Biochemist: The target is a Phage-Barnase-EndoU-ColicinE5/D-RelE like nuclease 3 domain-containing protein from Bacillota.

Target sequence: MEGNKINTDYIFITEDPLGREVRLKSTTWNYHIVGGDHTREEFIGQEDMVKSVIQDPCVILPNNPDDQHDTRQKYIDLVQLPKFKSLKALVVIVDHKDEAYGDVVTVIAKSRLNQETGGAIYVRPKFTGKR

Starting minibinder: QKKKSKEELIEELIEKLFSDGKLREYVRKKYGSDLSEEQVDNAAYFELRLVLSQIFDILEEIAEKQ

Folding the sequences together gives this model.
């Protein structure tokens, strides 16, 4: 079947600021983020924005700092989504079961973040906002 | 008297809150005590812009109900 040689298993494969590969599987995107029973319309057509937050997050946090076995991490930055007039915190949850790479689990747009984080794994080193 | 845009008011508030130092202390407690000044500035700006965005969302919701 030569007509099916194009690999569409991934929406993207990219690199985070710590040099780790992060992958978004097509099944995760299509059936858990923008599709399925709980379609999140705010993310339709926004795969490049998700990719950008992985590549250049403001912060990366542990998903659950109280659970050392939780290998998930949150990549967070402010984004302007087409459906909203105001900025949202885009939270991209990535599971780093393997030290060499991570797989996107889900994407959430939040108006609030928890005040306690247990500390950041990464904070953007170059200031990009206005003083 | 000159009327300021939303963005101009936000930037003025950000400048005042940075000068206070409390936002920087909050960021270091939340994200890490060993952050560089630029990392603190990034996280502080992020925190402040998110809070201000929430305030404007609430105000817009109130206006829509009237």
């Amino acid at each position: 079947m030569e007509g099916n040689k194009i690999n569409t298993d991934y929406i993207f494969i990219t690199e985070d600021p710590l040099g780790r590969e992060v992958r978004l599987k097509s099944t995760t995107w299509n059936y858990h983020i923008v599709g399925g029973d709980h379609t999140r319309e705010e993310f339709i057509g926004q795969e490049d924005m998700v990719k950008s937050v992985i590549q250049d997050p403001c912060v990366i946090l542990p998903n659950n700092p109280d659970d050392q076995h939780d290998t998930r991490q949150k990549y967070i930055d402010l984004v302007q989504l087409p459906k909203f007039k105001s900025l949202k915190a885009l939270v991209v949850i990535v599971d780093h079961k393997d030290e060499a790479y991570g797989d996107v689990v889900t994407v959430i747009a939040k108006s609030r973040l928890n005040q306690e984080t247990g500390g950041a794994i990464y904070v953007r080193p170059k200031f990009t906002g206005k003083r | 008297q000159k009327k300021k845009s939303k963005e101009e008011l936000i930037e003025e508030l950000i400048e005042k809150l940075f000068s206070d130092g409390k936002l920087r202390e909050y960021v270091r407690k939340k994200y890490g005590s060993d952050l560089s000044e630029e990392q603190v500035d990034n996280a502080a700006y992020f925190e402040l812009r998110l809070v201000l965005s929430q305030i404007f969302d609430i105000l817009e919701e109130i206006a829509e109900k009237q």

All the structures and effects on binding discussed here come from computation, not measurement.

What happens when Leu50, in the binder's third helix, changes to Ile?

Structural biologist: That is predicted to be damaging. Leu50 nestles against the target's Leu78, Lys88, Ala89, Ser111 and Leu113, and Ile loses the Lys88 contact. Both are hydrophobic, so branching nearer the backbone probably fits less well. The starting sequence remains the working design.

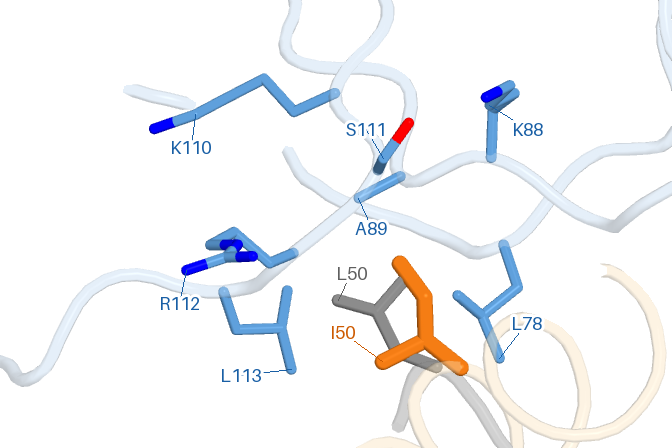
Binder Leu50 to Ile, with the old side chain gray, the new one orange, and target residues including Leu78, Lys88 and Leu113 blue. The close-ups each come from a single predicted structure, whose polar contacts are dashed; the text goes by what most predictions agree on, which may be fewer bonds.

Biochemist: What about Ser53 to Glu, a turn further along?

Structural biologist: This replacement is predicted to be advantageous and joins the working design. Glu keeps serine's packing and backbone hydrogen bond with target Leu87 and also reaches Ser86. Elsewhere, binder Glu38, Phe46 and Arg49 gain contacts. A negative charge may suit this region, which carries target Lys85 and Lys88.

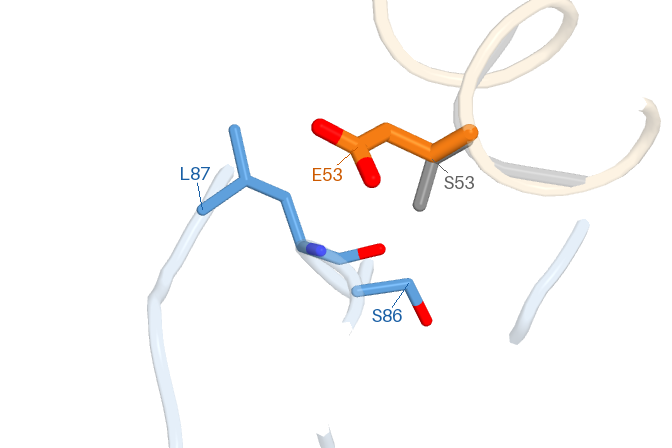
Binder Ser53 to Glu, beside target Ser86 and Leu87.

Biochemist: And Asp41 to Glu, earlier in that helix?

Structural biologist: It is predicted to be tolerated, with no real change. Either acid rests against target Phe127, so the extra length seems to add little. The working design keeps Asp41.

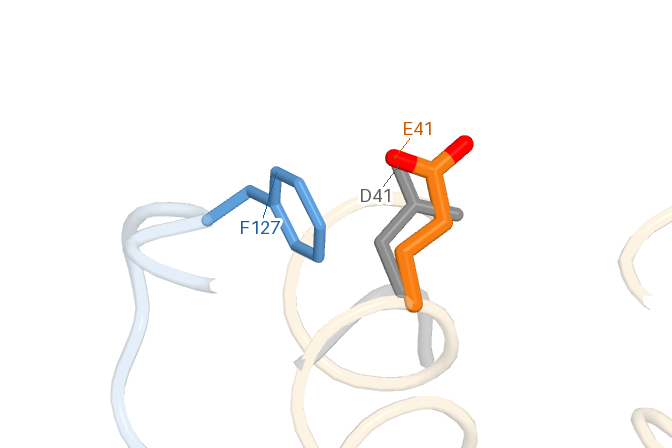
Binder Asp41 to Glu, next to target Phe127.

Biochemist: How does Leu35 to Ile fare, in the loop before that helix?

Structural biologist: The prediction is a tolerated, neutral swap, and Leu35 stays. Leu lies against target Val123, whereas Ile only grazes it, suggesting that close packing here is dispensable.

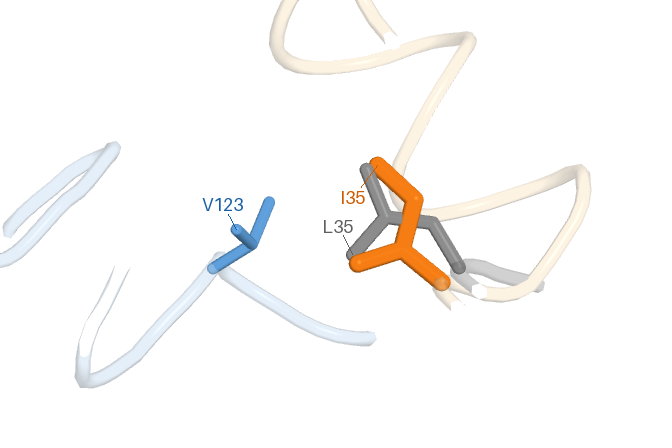
Binder Leu35 to Ile, with target Val123.

Biochemist: In the second helix, what does Lys30 to Tyr do?

Structural biologist: A damaging effect is predicted, so Lys stays. Both touch target Gln115 and Thr117, but Tyr trades hydrogen bonds with Asn114 and Thr117 for a backbone bond to Gly119. Binder Tyr31 and Leu50 also lose some packing, so the ring may shift how the binder sits.

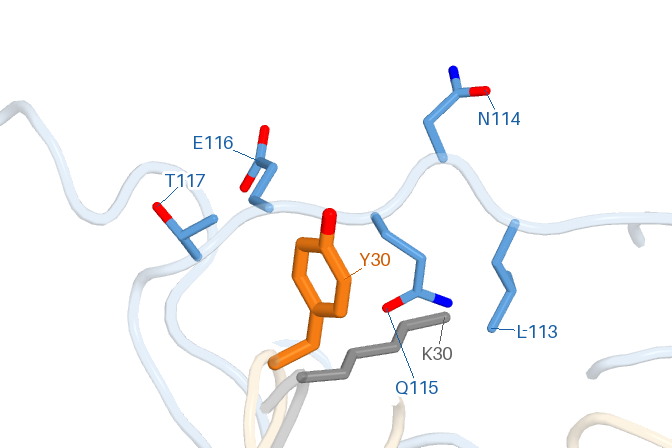
Binder Lys30 to Tyr, near target Asn114, Gln115 and Thr117.

Biochemist: Back in the third helix, what about Glu53 to Arg?

Structural biologist: It is predicted to be severely damaging, and Glu is retained. Glu engages target Ser86 and Leu87, but the mutant cannot be placed reliably, so its contacts are unknown. Repulsion from the target's nearby lysines is a plausible cause.

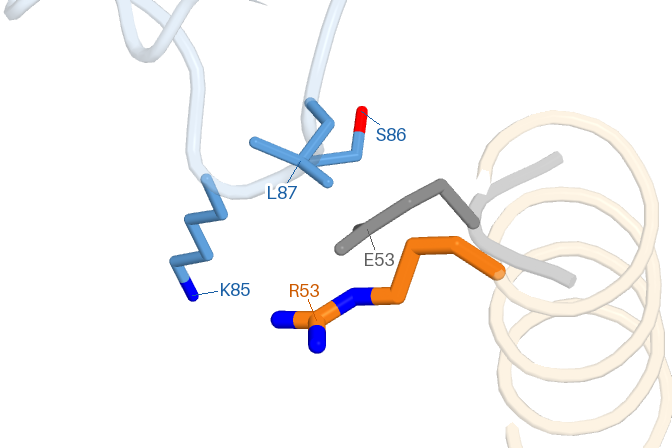
Binder Glu53 to Arg, with target Lys85, Ser86 and Leu87.

Biochemist: And Tyr45 to Arg, in the same helix?

Structural biologist: That one is predicted to be tolerated, without benefit, so Tyr remains. Tyr touches target Phe127 and Gly129 and hydrogen bonds to the latter's backbone, while Arg finds no lasting partner. Those contacts may matter little, or a new salt bridge from binder Glu60 to target Lys85 may compensate.

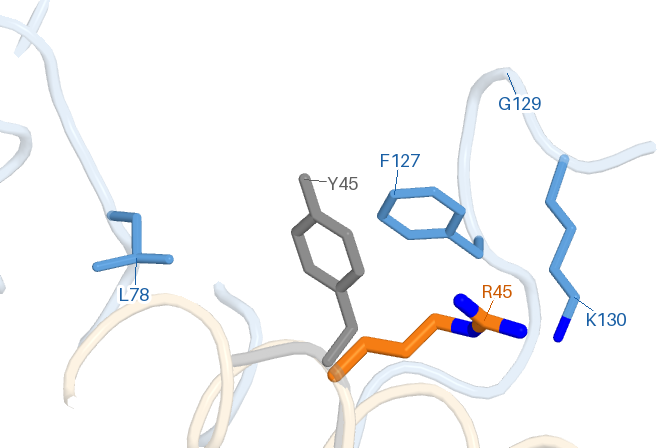
Binder Tyr45 to Arg, near target Phe127 and Gly129.

Biochemist: What follows from Asp57 to Asn, further down the helix?

Structural biologist: The predicted effect is very damaging, and Asp stays. Asp hydrogen bonds to target Ser86 and forms a salt bridge with Lys88, and Asn holds neither. Since the two are nearly the same size, the charge is probably what secures this contact.

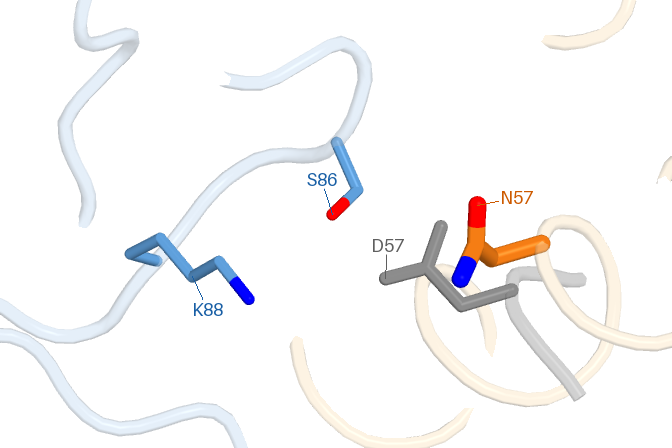
Binder Asp57 to Asn, beside target Ser86 and Lys88.

Biochemist: How about Glu60 to Gln, another turn along?

Structural biologist: It is predicted to be tolerated, leaving things about level, and is not adopted. Both side chains merely brush target Lys85. Unlike binder Asp57, this acid has no firm partner in the working design, which may be why its charge is expendable.

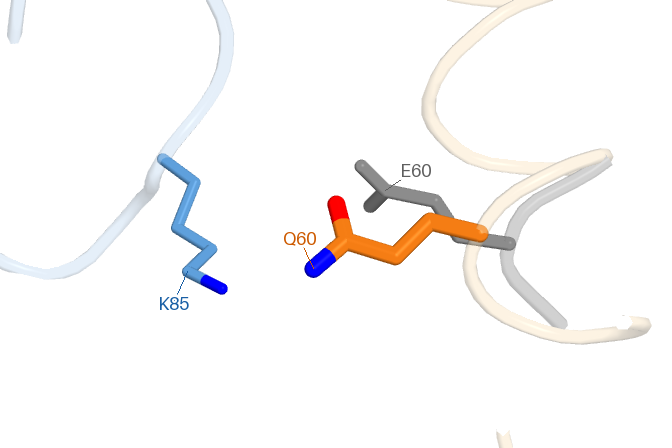
Binder Glu60 to Gln, with target Lys85.

Biochemist: Near the start of that helix, what does Gln39 to Ala do?

Structural biologist: This mutant's effect is predicted to be damaging. Ala still touches target Val123 but cannot make glutamine's hydrogen bond to its backbone. That bond likely helps position the helix, and Gln is kept.

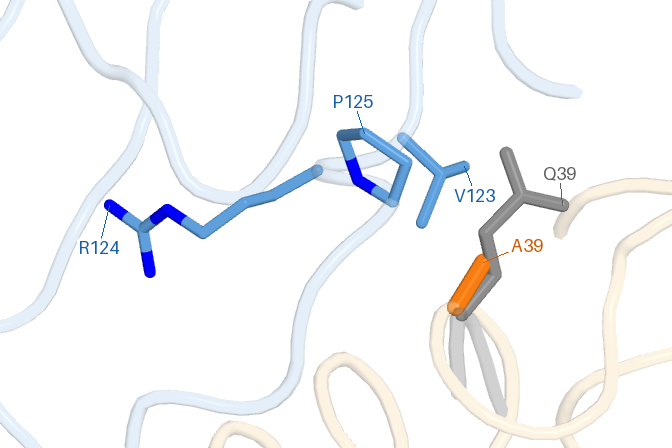
Binder Gln39 to Ala, alongside target Val123, Arg124 and Pro125.

Biochemist: And Ala43 to Leu, one turn on?

Structural biologist: Leu is predicted to be advantageous and enters the working design. Ala hardly reaches target Cys58, whereas Leu settles against Val59 and Val123. The larger side chain appears to cover a hydrophobic patch on the target's strands, outweighing contacts lost by binder Tyr45 and Phe46.

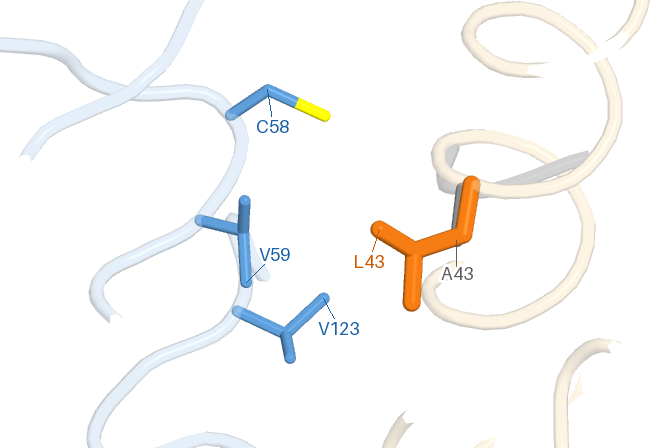
Binder Ala43 to Leu, facing target Cys58, Val59 and Val123.

Biochemist: What about Leu50 to Gln, in the middle of the helix?

Structural biologist: It is predicted to be highly damaging, so Leu stays. Gln gains a hydrogen bond to the backbone of target Leu113 but gives up leucine's packing against Leu78, Lys88, Ala89, Ser111 and Arg112. Taken with the Ile mutant, this suggests the site needs both hydrophobicity and leucine's shape.

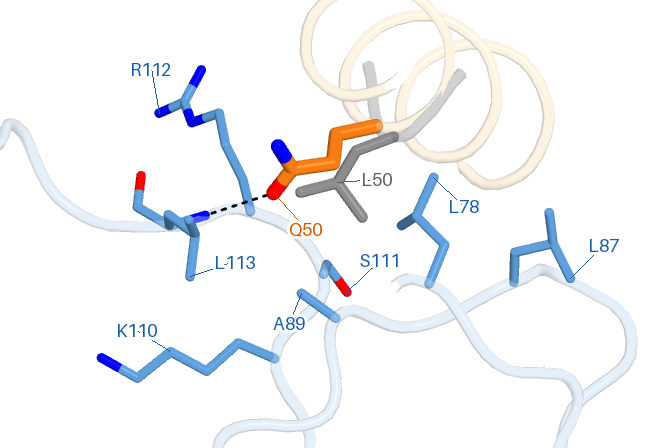
Binder Leu50 to Gln, among target Leu78, Ala89, Ser111 and Leu113.

Biochemist: Over in the first helix, how does Glu15 to Arg fare?

Structural biologist: The charge reversal is predicted to be tolerated, making no appreciable difference. Neither residue has a stable contact with the target, which probably explains it. Glu15 remains.

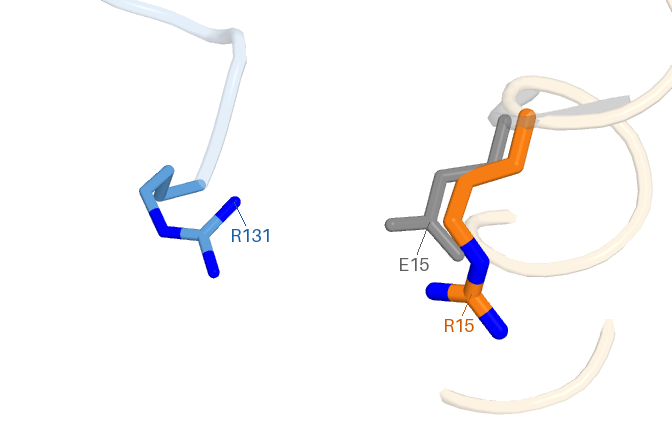
Binder Glu15 to Arg, with target Arg131.

Biochemist: And Gln39 to Ile, in the third helix?

Structural biologist: Here the prediction is strongly damaging, and Gln stays. Ile preserves packing with target Val123 and Pro125 but, like Ala, lacks the hydrogen bond to the Val123 backbone. Binder Phe18, Leu35 and Asn42 lose contacts too, so its branched shape may also disturb the surrounding fit.

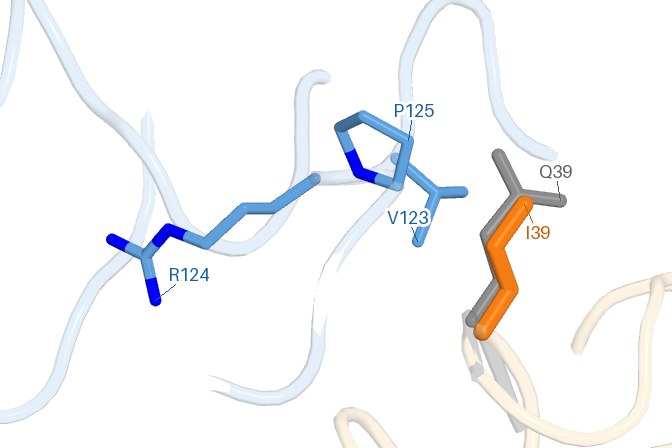
Binder Gln39 to Ile, against target Val123 and Pro125.

Biochemist: Next door, what does Glu38 to Asp do?

Structural biologist: It is predicted to be advantageous, and the working design takes it up. Glu only leans on target Lys126, while Asp also meets Phe127 and forms a salt bridge with Arg131. The shorter side chain seems to place the same charge more usefully along this basic loop.

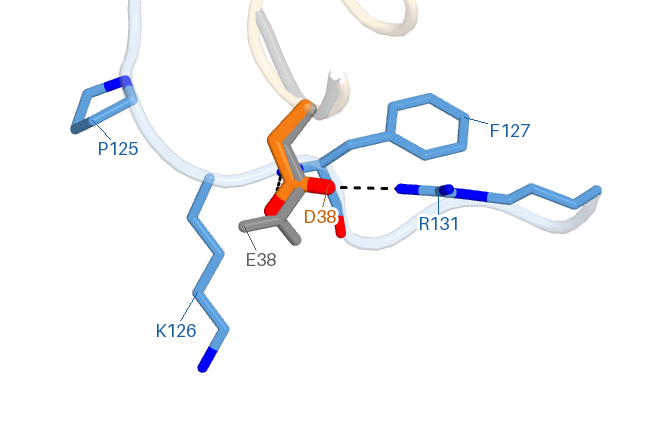
Binder Glu38 to Asp, near target Lys126, Phe127 and Arg131.

Biochemist: What about Asn42 to Ile, a turn later?

Structural biologist: That is predicted to be severely damaging, so Asn is kept. Asn hydrogen bonds to the backbone of target Arg124 and Lys126. Ile touches both, and Phe127, but cannot make those bonds, and binder Phe18 and Asp38 lose packing. Asn probably holds this target loop in place for other binder residues.

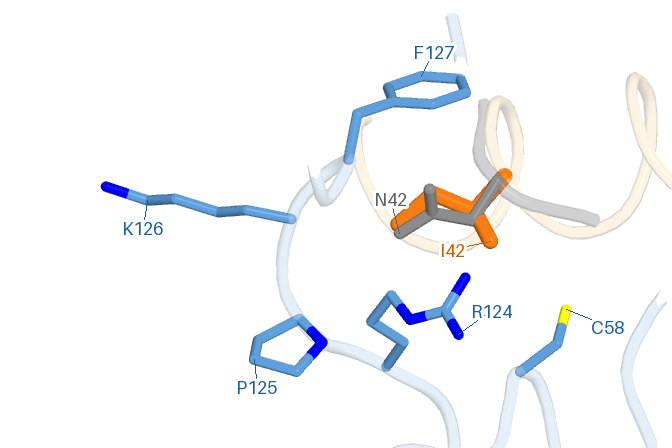
Binder Asn42 to Ile, beside target Arg124, Lys126 and Phe127.

Biochemist: How does Tyr31 to Glu turn out, in the second helix?

Structural biologist: Damaging, according to the prediction, and Tyr remains. Its ring lies on target Val59 and Leu61, and its backbone hydrogen bonds with Ala120. Glu only skims the stretch from Thr117 to Ala120. A charged group is presumably a poor cover for that hydrophobic surface.

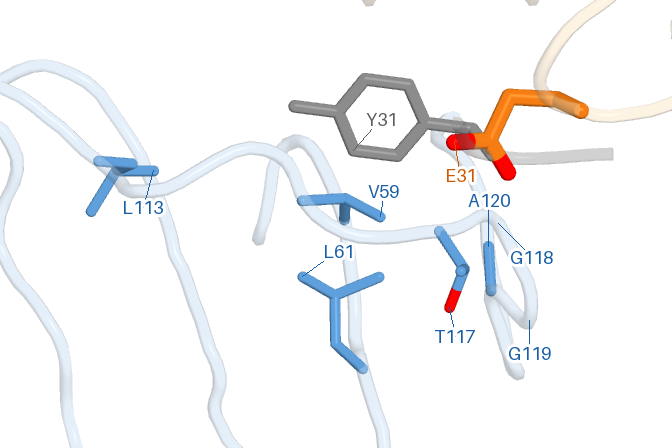
Binder Tyr31 to Glu, with target Val59, Leu61 and Ala120.

Biochemist: And Glu53 to Ser, restoring the starting residue in the third helix?

Structural biologist: The reversal is predicted to be damaging, so Glu stays. Ser keeps its hold on target Leu87 but not Ser86. Although binder Gln54 gains hydrogen bonds, Asp57 loses its links to target Ser86 and Lys88. Glu may therefore help partly by supporting the neighboring acid's contacts.

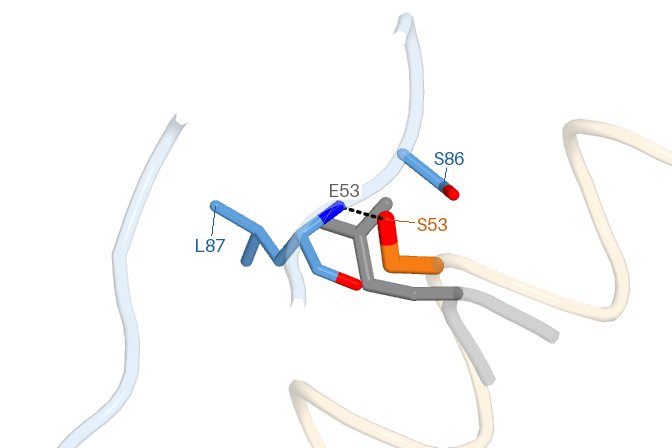
Binder Glu53 to Ser, next to target Ser86 and Leu87.

Biochemist: What does Asn42 to Phe do, in the same helix?

Structural biologist: It is predicted to be very damaging and is not carried forward. The ring contacts target Cys58, Arg124 and Phe127, but asparagine's hydrogen bonds to the backbone vanish, and binder Phe18 and Asp38 again lose packing. As with Ile, hydrophobic contact seems unable to replace those bonds.

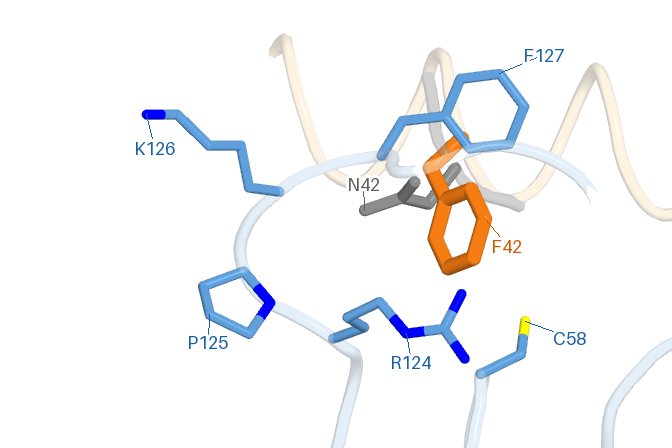
Binder Asn42 to Phe, among target Cys58, Arg124 and Phe127.

Biochemist: Which design comes out best overall?

Structural biologist: The one combining Ser53 to Glu, Ala43 to Leu and Glu38 to Asp. It is predicted to be far better than the start, with a confidently modelled interface.

Its sequence: QKKKSKEELIEELIEKLFSDGKLREYVRKKYGSDLSEDQVDNLAYFELRLVLEQIFDILEEIAEKQ

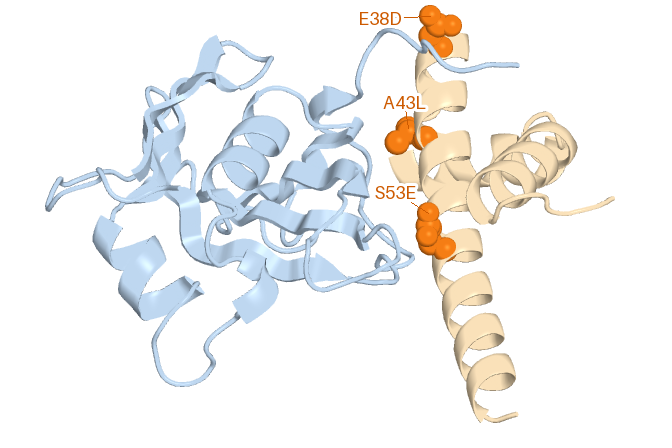
The final complex, with the target pale blue, the binder pale orange, and binder Asp38, Leu43 and Glu53 as orange spheres.

Biochemist: So what does this target want from a binder?

Structural biologist: The predictions favor an interface carried mainly by the third helix, with a hydrophobic middle. Binder Leu43 covers target Val59 and Val123, and binder Leu50 fits beside target Leu78 and Ala89. From the second helix, Tyr31 lays a ring over target Val59 and Leu61. Binder Phe46 also packs broadly, though no mutant tests it.

On either side of that middle, they favor well-placed polar groups. The amides of binder Gln39 and Asn42 bond to the target backbone at Val123, Arg124 and Lys126. Acids suit the basic regions: binder Asp38 by target Arg131, and binder Glu53 and Asp57 along target Ser86 to Lys88. Binder positions 15, 35, 41, 45 and 60 appear more forgiving, on the evidence of one replacement each.

The predictions argue against nonpolar substitutes for the amides at 39 and 42, a polar or differently branched residue at 50, Tyr at 30, an acid at 31, and loss of the negative charge at 53 or 57, with Arg especially disfavored at 53.